The target is a bacterial MEKHLA domain-containing protein.

Target sequence: MDNWKESRVQAELIFASYAKLLGKPLLELTSTDDLLEKMYFADFAILSHGTQDDPIFNFANQFALDKFELTWLDMRNLPSRYSAEAPSREERKALLDRVTQYGFIDDYQGVRISSTGKRFLIKQAVVWNLVDEEGVYRGQAAAFSQCEDL

Starting minibinder sequence: EKNYIYYLGAIFFIFFFFGFPDDDEDYQYIADLFEEAIEYFKEVGDDKNLSIVEKNYEAFLERR

Computed backbone of the complex, before any changes:
């Protein structure tokens, strides 16, 4: 089941959009590295969703799949919002103001929920907009390494 | 100057983290973001982003 290997275009979009918005690479590459492979097996979570009304994950690396207890196939069938707890109104406003101003957040904290109902807190998560080379909005990506089981 | 691509980001950020709004103030805030983005993309002739935001606004209105 190598469906993640068909995600090269999405991986490139995630990587390029991060560099453009945050001014630094999502991860370091050598001249012999394959980007998709480095992202899939990175030691931190990388995931994204698209632009459909109820967004569905369209990329999740192995770290993220393990944390959410999902397979690649399962993540393509689950709206991303089912994996999160709602923040307070004050937290929502602050986050929205920053996304509308900068196009990314680099210190997001929130409770996420795995497919089996396990709650975990992510910290210092980065969330950024995905925009292709034609300037078309393609969704959002997130990355995090700091998790605390709850 | 506002970046209306970032307005799309804010809209999808809401759905990614908050789910569909459960009160009128949050609903109207999101509707205003949609309407401002639609107006902008129509003005500048950005047909691809306009299509994305209009399709999602239609779905948003139907879920109320």
């Amino acid at each position: 089941m190598d469906n993640w290997k068909e995600s090269r275009v999405q991986a490139e979009l995630i990587f390029a959009s991060y560099a453009k918005l945050l001014g630094k690479p999502l991860l370091e590459l050598t001249s012999t590295d394959d980007l998709l492979e480095k992202m899939y097996f990175a030691d931190f979570a990388i995931l994204s969703h698209g632009t459909q009304d109820d967004p569905i994950f369209n990329f999740a690396n192995q770290f993220a799949l393990d944390k959410f207890e999902l397979t690649w196939l399962d993540m393509r069938n689950l709206p991303s919002r089912y994996s999160a707890e709602a923040p307070s109104r004050e937290e929502r406003k602050a986050l929205l103001d920053r996304v509308t101003q900068y196009g990314f957040i680099d210190d997001y904290q929130g409770v996420r929920i795995s497919s089996t109902g396990k709650r975990f807190l992510i910290k210092q998560a980065v969330v950024w907009n995905l925009v292709d080379e034609e300037g078309v909005y393609r969704g959002q990506a997130a990355a995090f390494s700091q998790c605390e089981d709850l | 100057e506002k970046n209306y691509i970032y307005y799309l980001g804010a809209i999808f950020f809401i759905f990614f983290f908050f789910g569909f709004p459960d009160d009128d103030e949050d609903y109207q805030y999101i509707a205003d973001l949609f309407e401002e983005a639609i107006e902008y993309f129509k003005e500048v002739g950005d047909d691809k982003n306009l299509s994305i935001v209009e399709k999602n606004y239609e779905a948003f209105l139907e879920r109320r």

All structures and binding outcomes described here are computational predictions, and none comes from an experiment.

## Trial 1: A10M + F18Y

The starting design is the first template, the design to which swaps are applied. Its Ala10 rests against target Val99, and its Phe18 against target Pro87, Arg92 and Leu96. Versus the template, A10M + F18Y is predicted to bind worse. Met10 meets target Leu96 and Thr100 instead, Tyr18 loses Leu96, and binder Phe13 loses Val99. The added bulk may unsettle the first helix, and neither swap is kept.

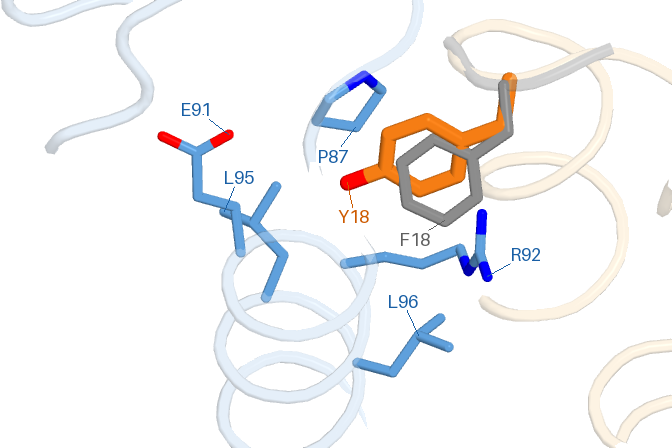
F18Y beside target Pro87, Arg92 and Leu96, with the old side chain gray, the new one orange and target residues blue. Dashes in these pictures mark polar contacts in a single prediction; only those that persist from model to model count as bonds in the text.

## Trial 2: F12L + N49D

Binder Phe12 touches target His49, Thr51, Pro55 and Tyr137, while binder Asn49 hydrogen-bonds to the backbone of target Gly135 and Tyr137. Given F12L + N49D, the binder is expected to bind worse. No reliable pose emerges, so contacts cannot explain the result, although aspartate lacks asparagine's ability to donate hydrogen bonds.

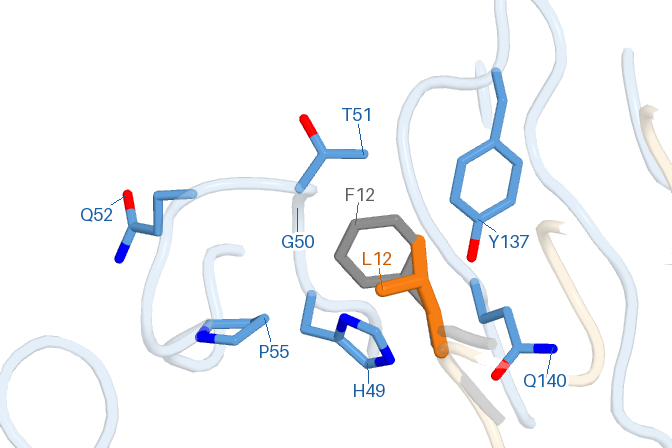
F12L among target His49, Thr51, Pro55 and Tyr137.

## Trial 3: G9I + F18L + E25D

The backbone of binder Gly9 hydrogen-bonds to target Gln140, Phe18 covers the patch around target Pro87, and Glu25 forms a salt bridge with target Arg89. The combination is predicted to reduce affinity. Ile9 adds contacts with target Val99, Gly103 and Asn129, Leu18 adds Leu95, and Asp25 keeps the bridge. However, binder Tyr6, Phe12 and Arg63 lose interactions, suggesting that the local gains displace the binder elsewhere.

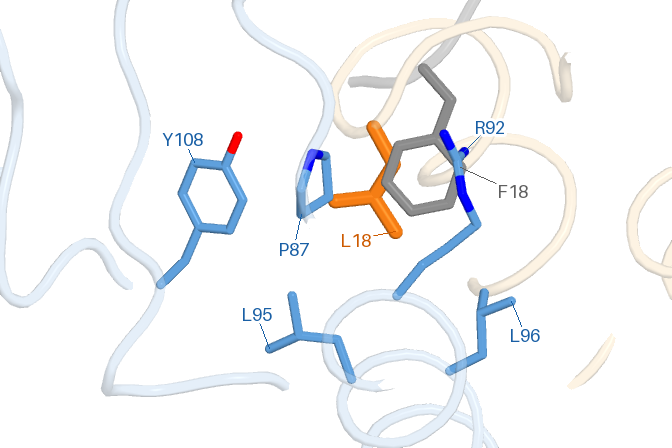
F18L beside target Pro87, Arg92, Leu95 and Leu96.

## Trial 4: F12M + K48E

Binder Phe12 lies among target His49, Thr51, Pro55 and Tyr137, and Lys48 pairs with target Glu134 while touching Val136. With F12M + K48E, the binder is predicted to rank above the template, and both swaps carry forward. Met12 retains only Tyr137, and Glu48 keeps Val136 but faces a like charge, so local contacts do not explain the gain. A flexible methionine may let the helix resettle, since binder Lys2, Ile5 and Tyr7 now reach target Thr100, Val131 and Leu96, respectively.

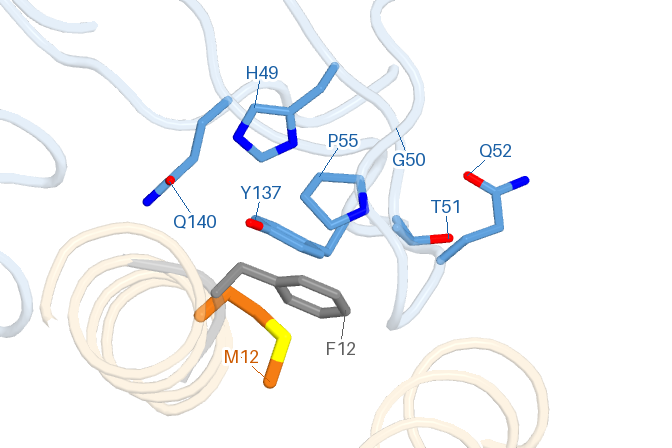
F12M among target His49, Thr51, Pro55 and Tyr137.

## Trial 5: F16K + F18G + N49D

In the new template, Phe16 touches target His49, Asp53 and Pro55, Phe18 touches target Pro87 and Leu95, and Asn49 bonds to the target backbone. The predicted effect of these swaps on target engagement is a large reduction. The binder cannot be placed with confidence; removing two hydrophobic rings is a plausible cause.

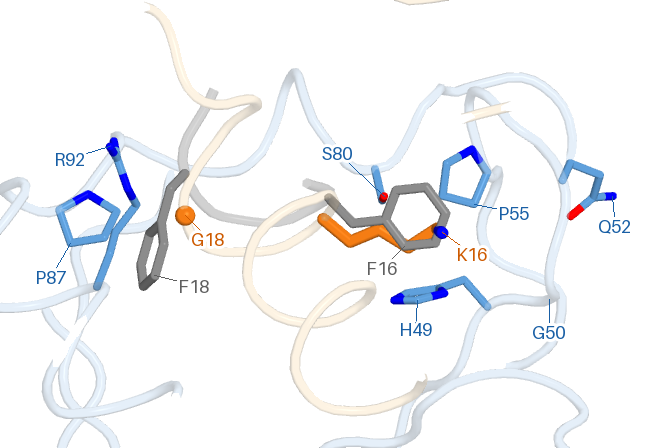
F16K and F18G with target His49, Pro55, Pro87 and Arg92.

## Trial 6: Y6S + F13L

Binder Tyr6 lies against target Leu21, Thr100, Tyr102 and Gly103, and Phe13 sits among target Ile105, Tyr108, Val127 and Gln140. Compared with the template, Y6S + F13L is predicted to bind far worse. Ser6 keeps Thr100 and bonds to the Gly103 backbone, but Leu13 exchanges the ring's partners for target Leu96 and Val99. Leucine may be too short to fill this pocket.

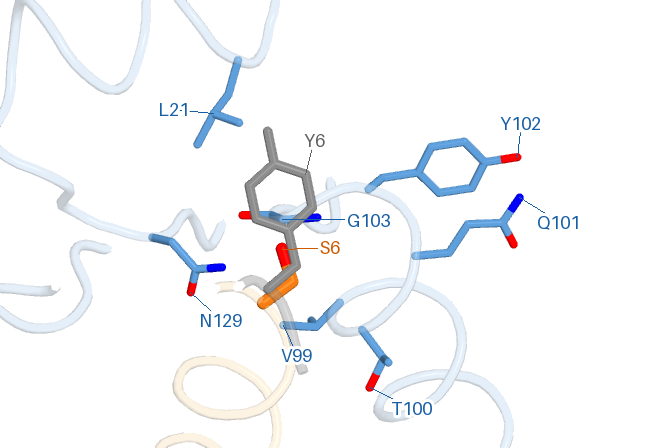
Y6S near target Leu21, Thr100, Tyr102 and Gly103.

## Trial 7: Y6K + F16Q + N49M

Binder Tyr6 contacts the region around target Thr100, Phe16 the patch around target Pro55, and Asn49 the backbone of target Gly135 and Tyr137. Given these swaps, the binder is expected to bind far worse. The pose is uncertain, but glutamine offers less hydrophobic surface than phenylalanine, and methionine cannot reproduce an amide's hydrogen bonds.

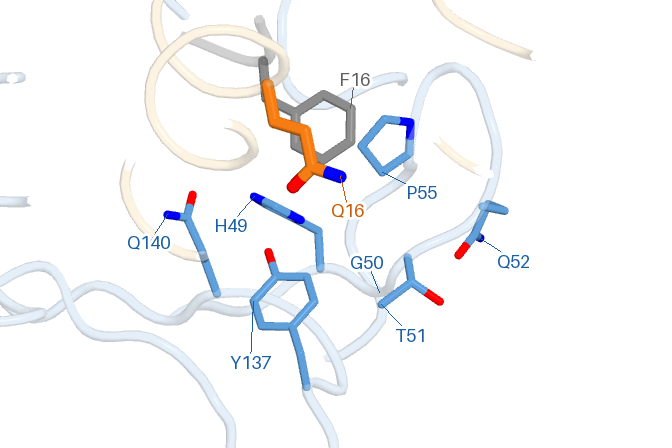
F16Q near target His49, Thr51 and Pro55.

## Trial 8: F16Y + F17V

Binder Phe16 meets target His49, Asp53 and Pro55, and its neighbor Phe17 meets target Arg112. This pair of swaps is computed to be affinity-reducing. Tyr16 retains only Pro55, while Val17 merely grazes target Ala84 and Tyr108. The hydroxyl may fit poorly, and the short, branched valine probably lacks reach.

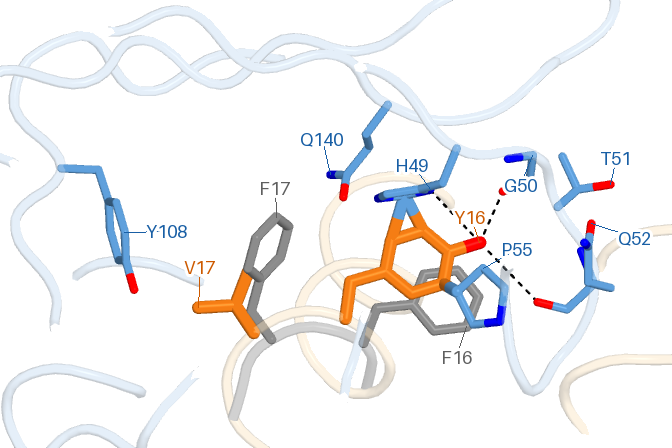
F16Y and F17V with target His49, Pro55 and Tyr108.

## Trial 9: E25Q + D26S

On the binder's second helix, Glu25 forms a salt bridge with target Arg89, and Asp26 with both Arg89 and Arg92. With E25Q + D26S, the binder is predicted to rank far below the template. The neutral replacements hardly reach these arginines, which suggests that charge pairing secures this edge of the interface.

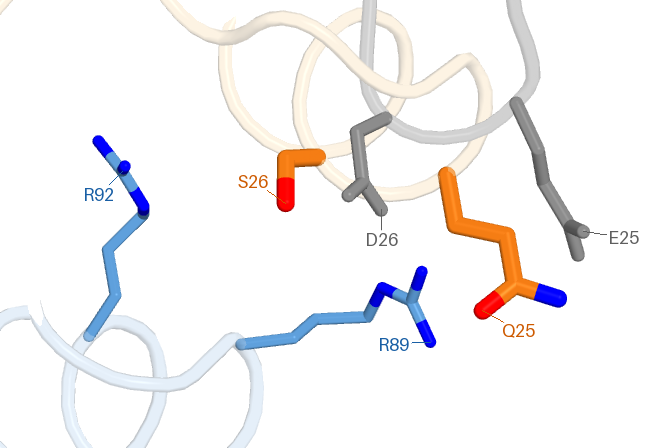
E25Q and D26S opposite target Arg89 and Arg92.

## Trial 10: I5E + R63I

Binder Ile5 rests on target Val131, while Arg63 sits near the like-charged target Arg81. Modelled target engagement is greatly reduced by I5E + R63I. No dependable pose is available. Placing a carboxylate against a hydrophobic valine may cost more than is saved by relieving repulsion between the arginines.

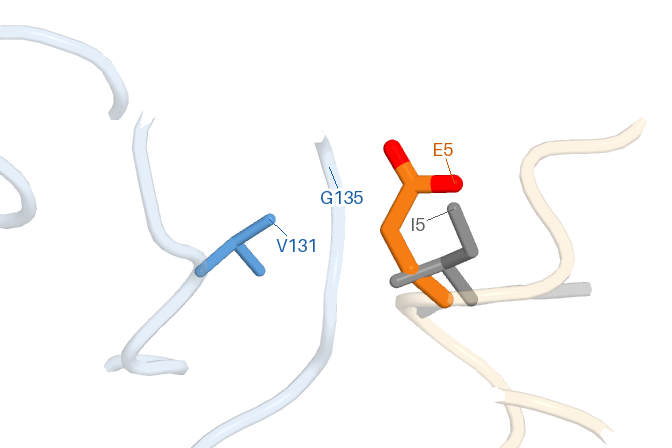
I5E near target Val131 and Gly135.

## Trial 11: G9L + D26Y + A59Q

Binder Gly9 bonds through its backbone to target Gln140, Asp26 pairs with target Arg89 and Arg92, and Ala59 touches target Asp53. Versus the template, this variant is predicted to bind far worse. Its placement is unresolved, so crowding at two small residues and loss of the acidic charge remain only possible explanations.

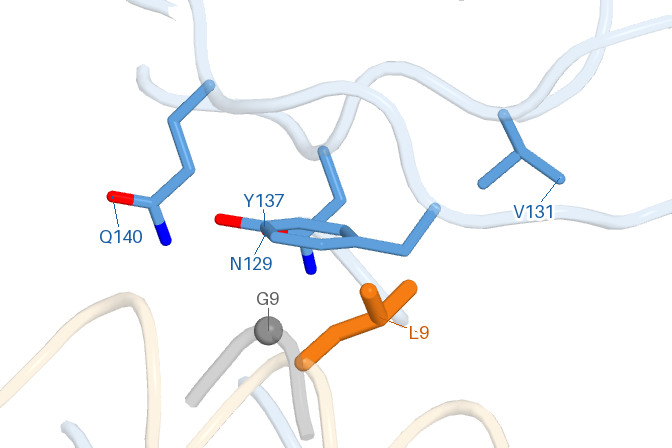
G9L among target Asn129, Val131, Tyr137 and Gln140.

## Trial 12: K2Q + L33I + I52V

Binder Lys2 touches target Thr100, Leu33 touches target Leu96, and Ile52 spans target Thr51 and Tyr137. If given these swaps, the binder is expected to bind far worse. Gln2 makes no lasting contact, Ile33 keeps Leu96, and Val52 loses Tyr137. These modest losses may contribute but do not readily explain so large a decline.

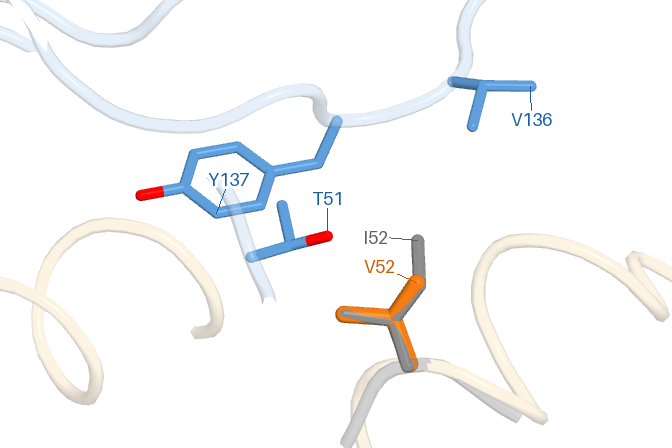
I52V beside target Thr51, Val136 and Tyr137.

## Trial 13: Y6H + N56Y

Binder Tyr6 contacts target Leu21, Thr100, Tyr102 and Gly103, and Asn56 bonds to the backbone of target Thr51. The swaps are predicted to lower affinity. His6 bonds to the target backbone at Thr100, Gln101 and Gly103, and Tyr56 at Thr51 and Gln52. Yet binder Lys2, Ile5 and Tyr7 lose the packing gained in trial 4, which may outweigh the new bonds.

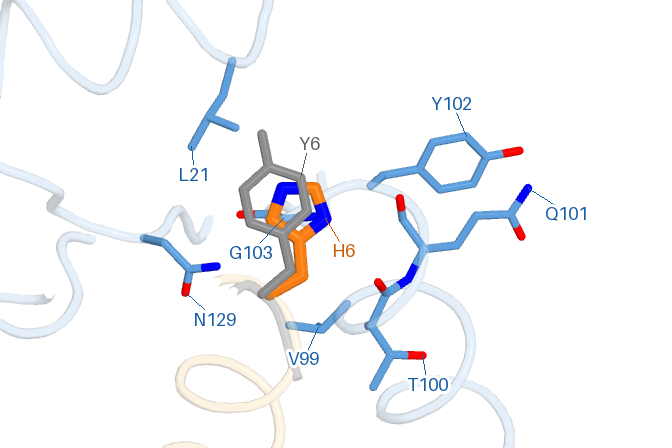
Y6H near target Thr100, Gln101, Tyr102 and Gly103.

## Trial 14: I5V + Y6N + F17M

Binder Ile5 touches target Val131, Tyr6 covers the region around target Thr100, and Phe17 touches target Arg112. With these swaps, the binder is predicted to rank above the template, and all three carry forward. Val5 adds target Tyr137, Asn6 hydrogen-bonds to target Asn129 and the Thr100 backbone, and Met17 lies against target Tyr108. The benefit may come from adding polar bonds while preserving nearby packing, though no single swap can be credited.

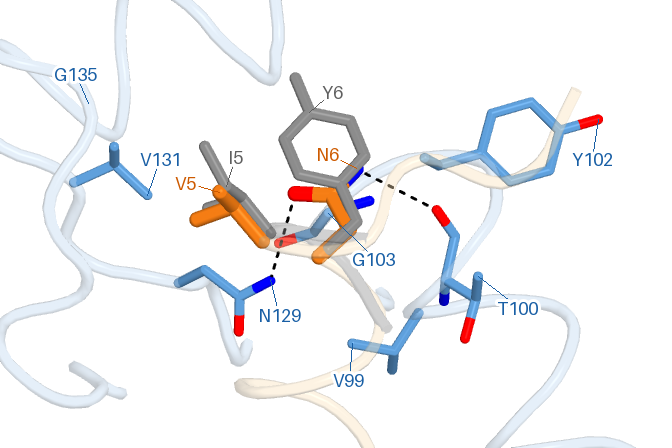
I5V and Y6N with target Thr100, Asn129 and Val131.

## Trial 15: A10V + F13N + R63V

Binder Ala10 touches target Leu96 and Val99, Phe13 sits among target Leu95, Ile105, Tyr108, Val127 and Gln140, and Arg63 brushes target Asp53. The predicted effect on target engagement is a large loss. Val10 adds target Thr100 and Val63 has no stable partner, while Asn13 makes only a hydrogen bond to Gln140. As in trial 6, vacating the hydrophobic pocket seems the likeliest cause.

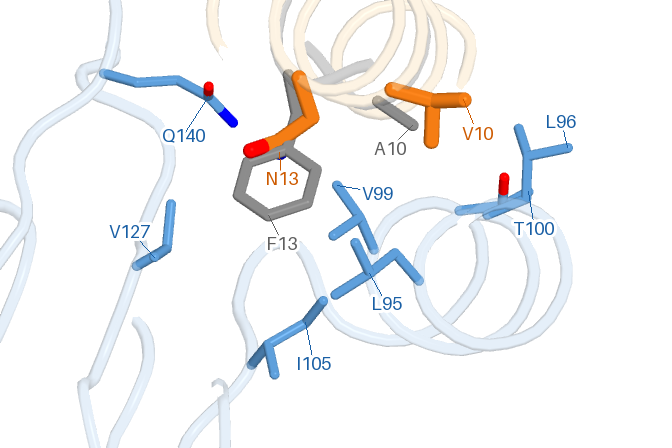
A10V and F13N among target Leu96, Val99, Ile105, Val127 and Gln140.

## Trial 16: Y7I + M17F

Binder Tyr7 spans target Leu96 and Thr100, and Met17 rests on target Tyr108. Relative to the template, Y7I + M17F is predicted to bind worse. The restored Phe17 adds target Val127, but Ile7 loses Leu96, and binder Lys2 and Asn6 lose packing against target Thr100 and Gly103, respectively. Loosening at the start of the helix may outweigh the gains farther along.

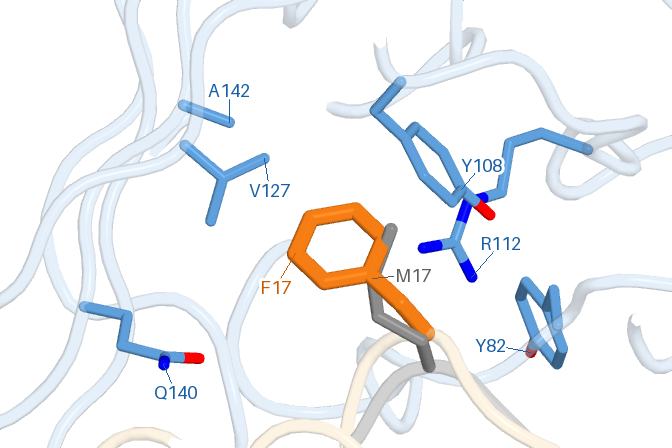
M17F near target Tyr108, Arg112 and Val127.

## Trial 17: F15L + R63K

Binder Phe15 and Arg63 each make only glancing contact with target Asp53. Given F15L + R63K, the binder is expected to bind better, and both swaps are kept. Leu15 has no persistent target contact, whereas Lys63 forms a salt bridge with Asp53. That bridge is a plausible source of the gain, although the swaps are not tested separately.

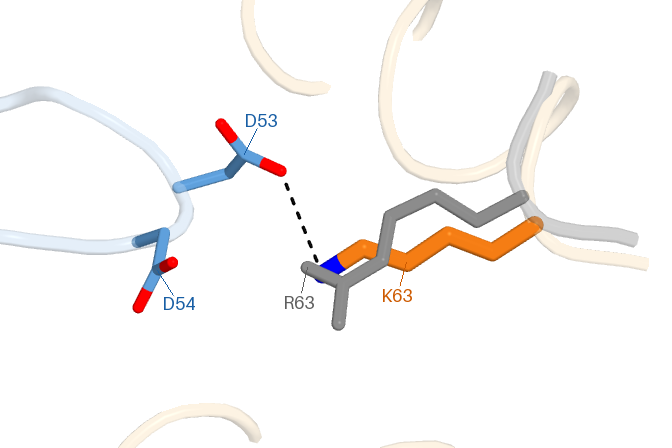
R63K beside target Asp53 and Asp54.

## The final design and the target's preferences

The best design carries I5V + Y6N + F12M + F15L + F17M + K48E + R63K. It is predicted to bind far better than the starting design, and its interface is modelled with confidence.

Final sequence: EKNYVNYLGAIMFILFMFGFPDDDEDYQYIADLFEEAIEYFKEVGDDENLSIVEKNYEAFLEKR

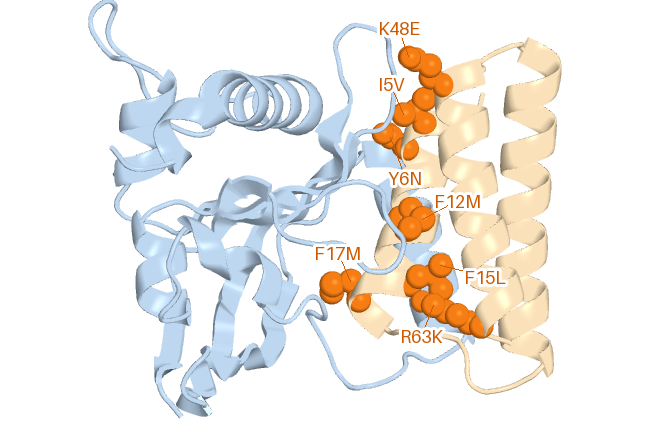
The final complex, with the target pale blue, the binder pale orange and side chains that differ from the start as orange spheres.

Because swaps always come in groups, preferences at individual positions are inferences. The predictions favor a hydrophobic first helix, with Phe13 in the pocket around target Ile105 and Val127, Phe16 against target His49 and Pro55, and Phe18 against target Pro87 and Leu95. Around these rings they favor small residues at binder positions 9 and 10, flexible methionines at 12 and 17, valine at 5, a hydrogen-bonding asparagine at 6 and tyrosine at 7.

At the edges, they favor acidic binder residues 23, 25 and 26 near target Arg89, with Asp26 also reaching target Arg92, and lysine at 63 opposite target Asp53. Binder Asn49 and Asn56 supply amides for the target's loop backbones, while Ile52 spans target Thr51 and Tyr137. The predictions disfavor replacing the three rings, enlarging positions 9 and 10, charging position 5 or neutralizing the acidic cluster. New contacts tend not to help when they cost established packing along the first helix.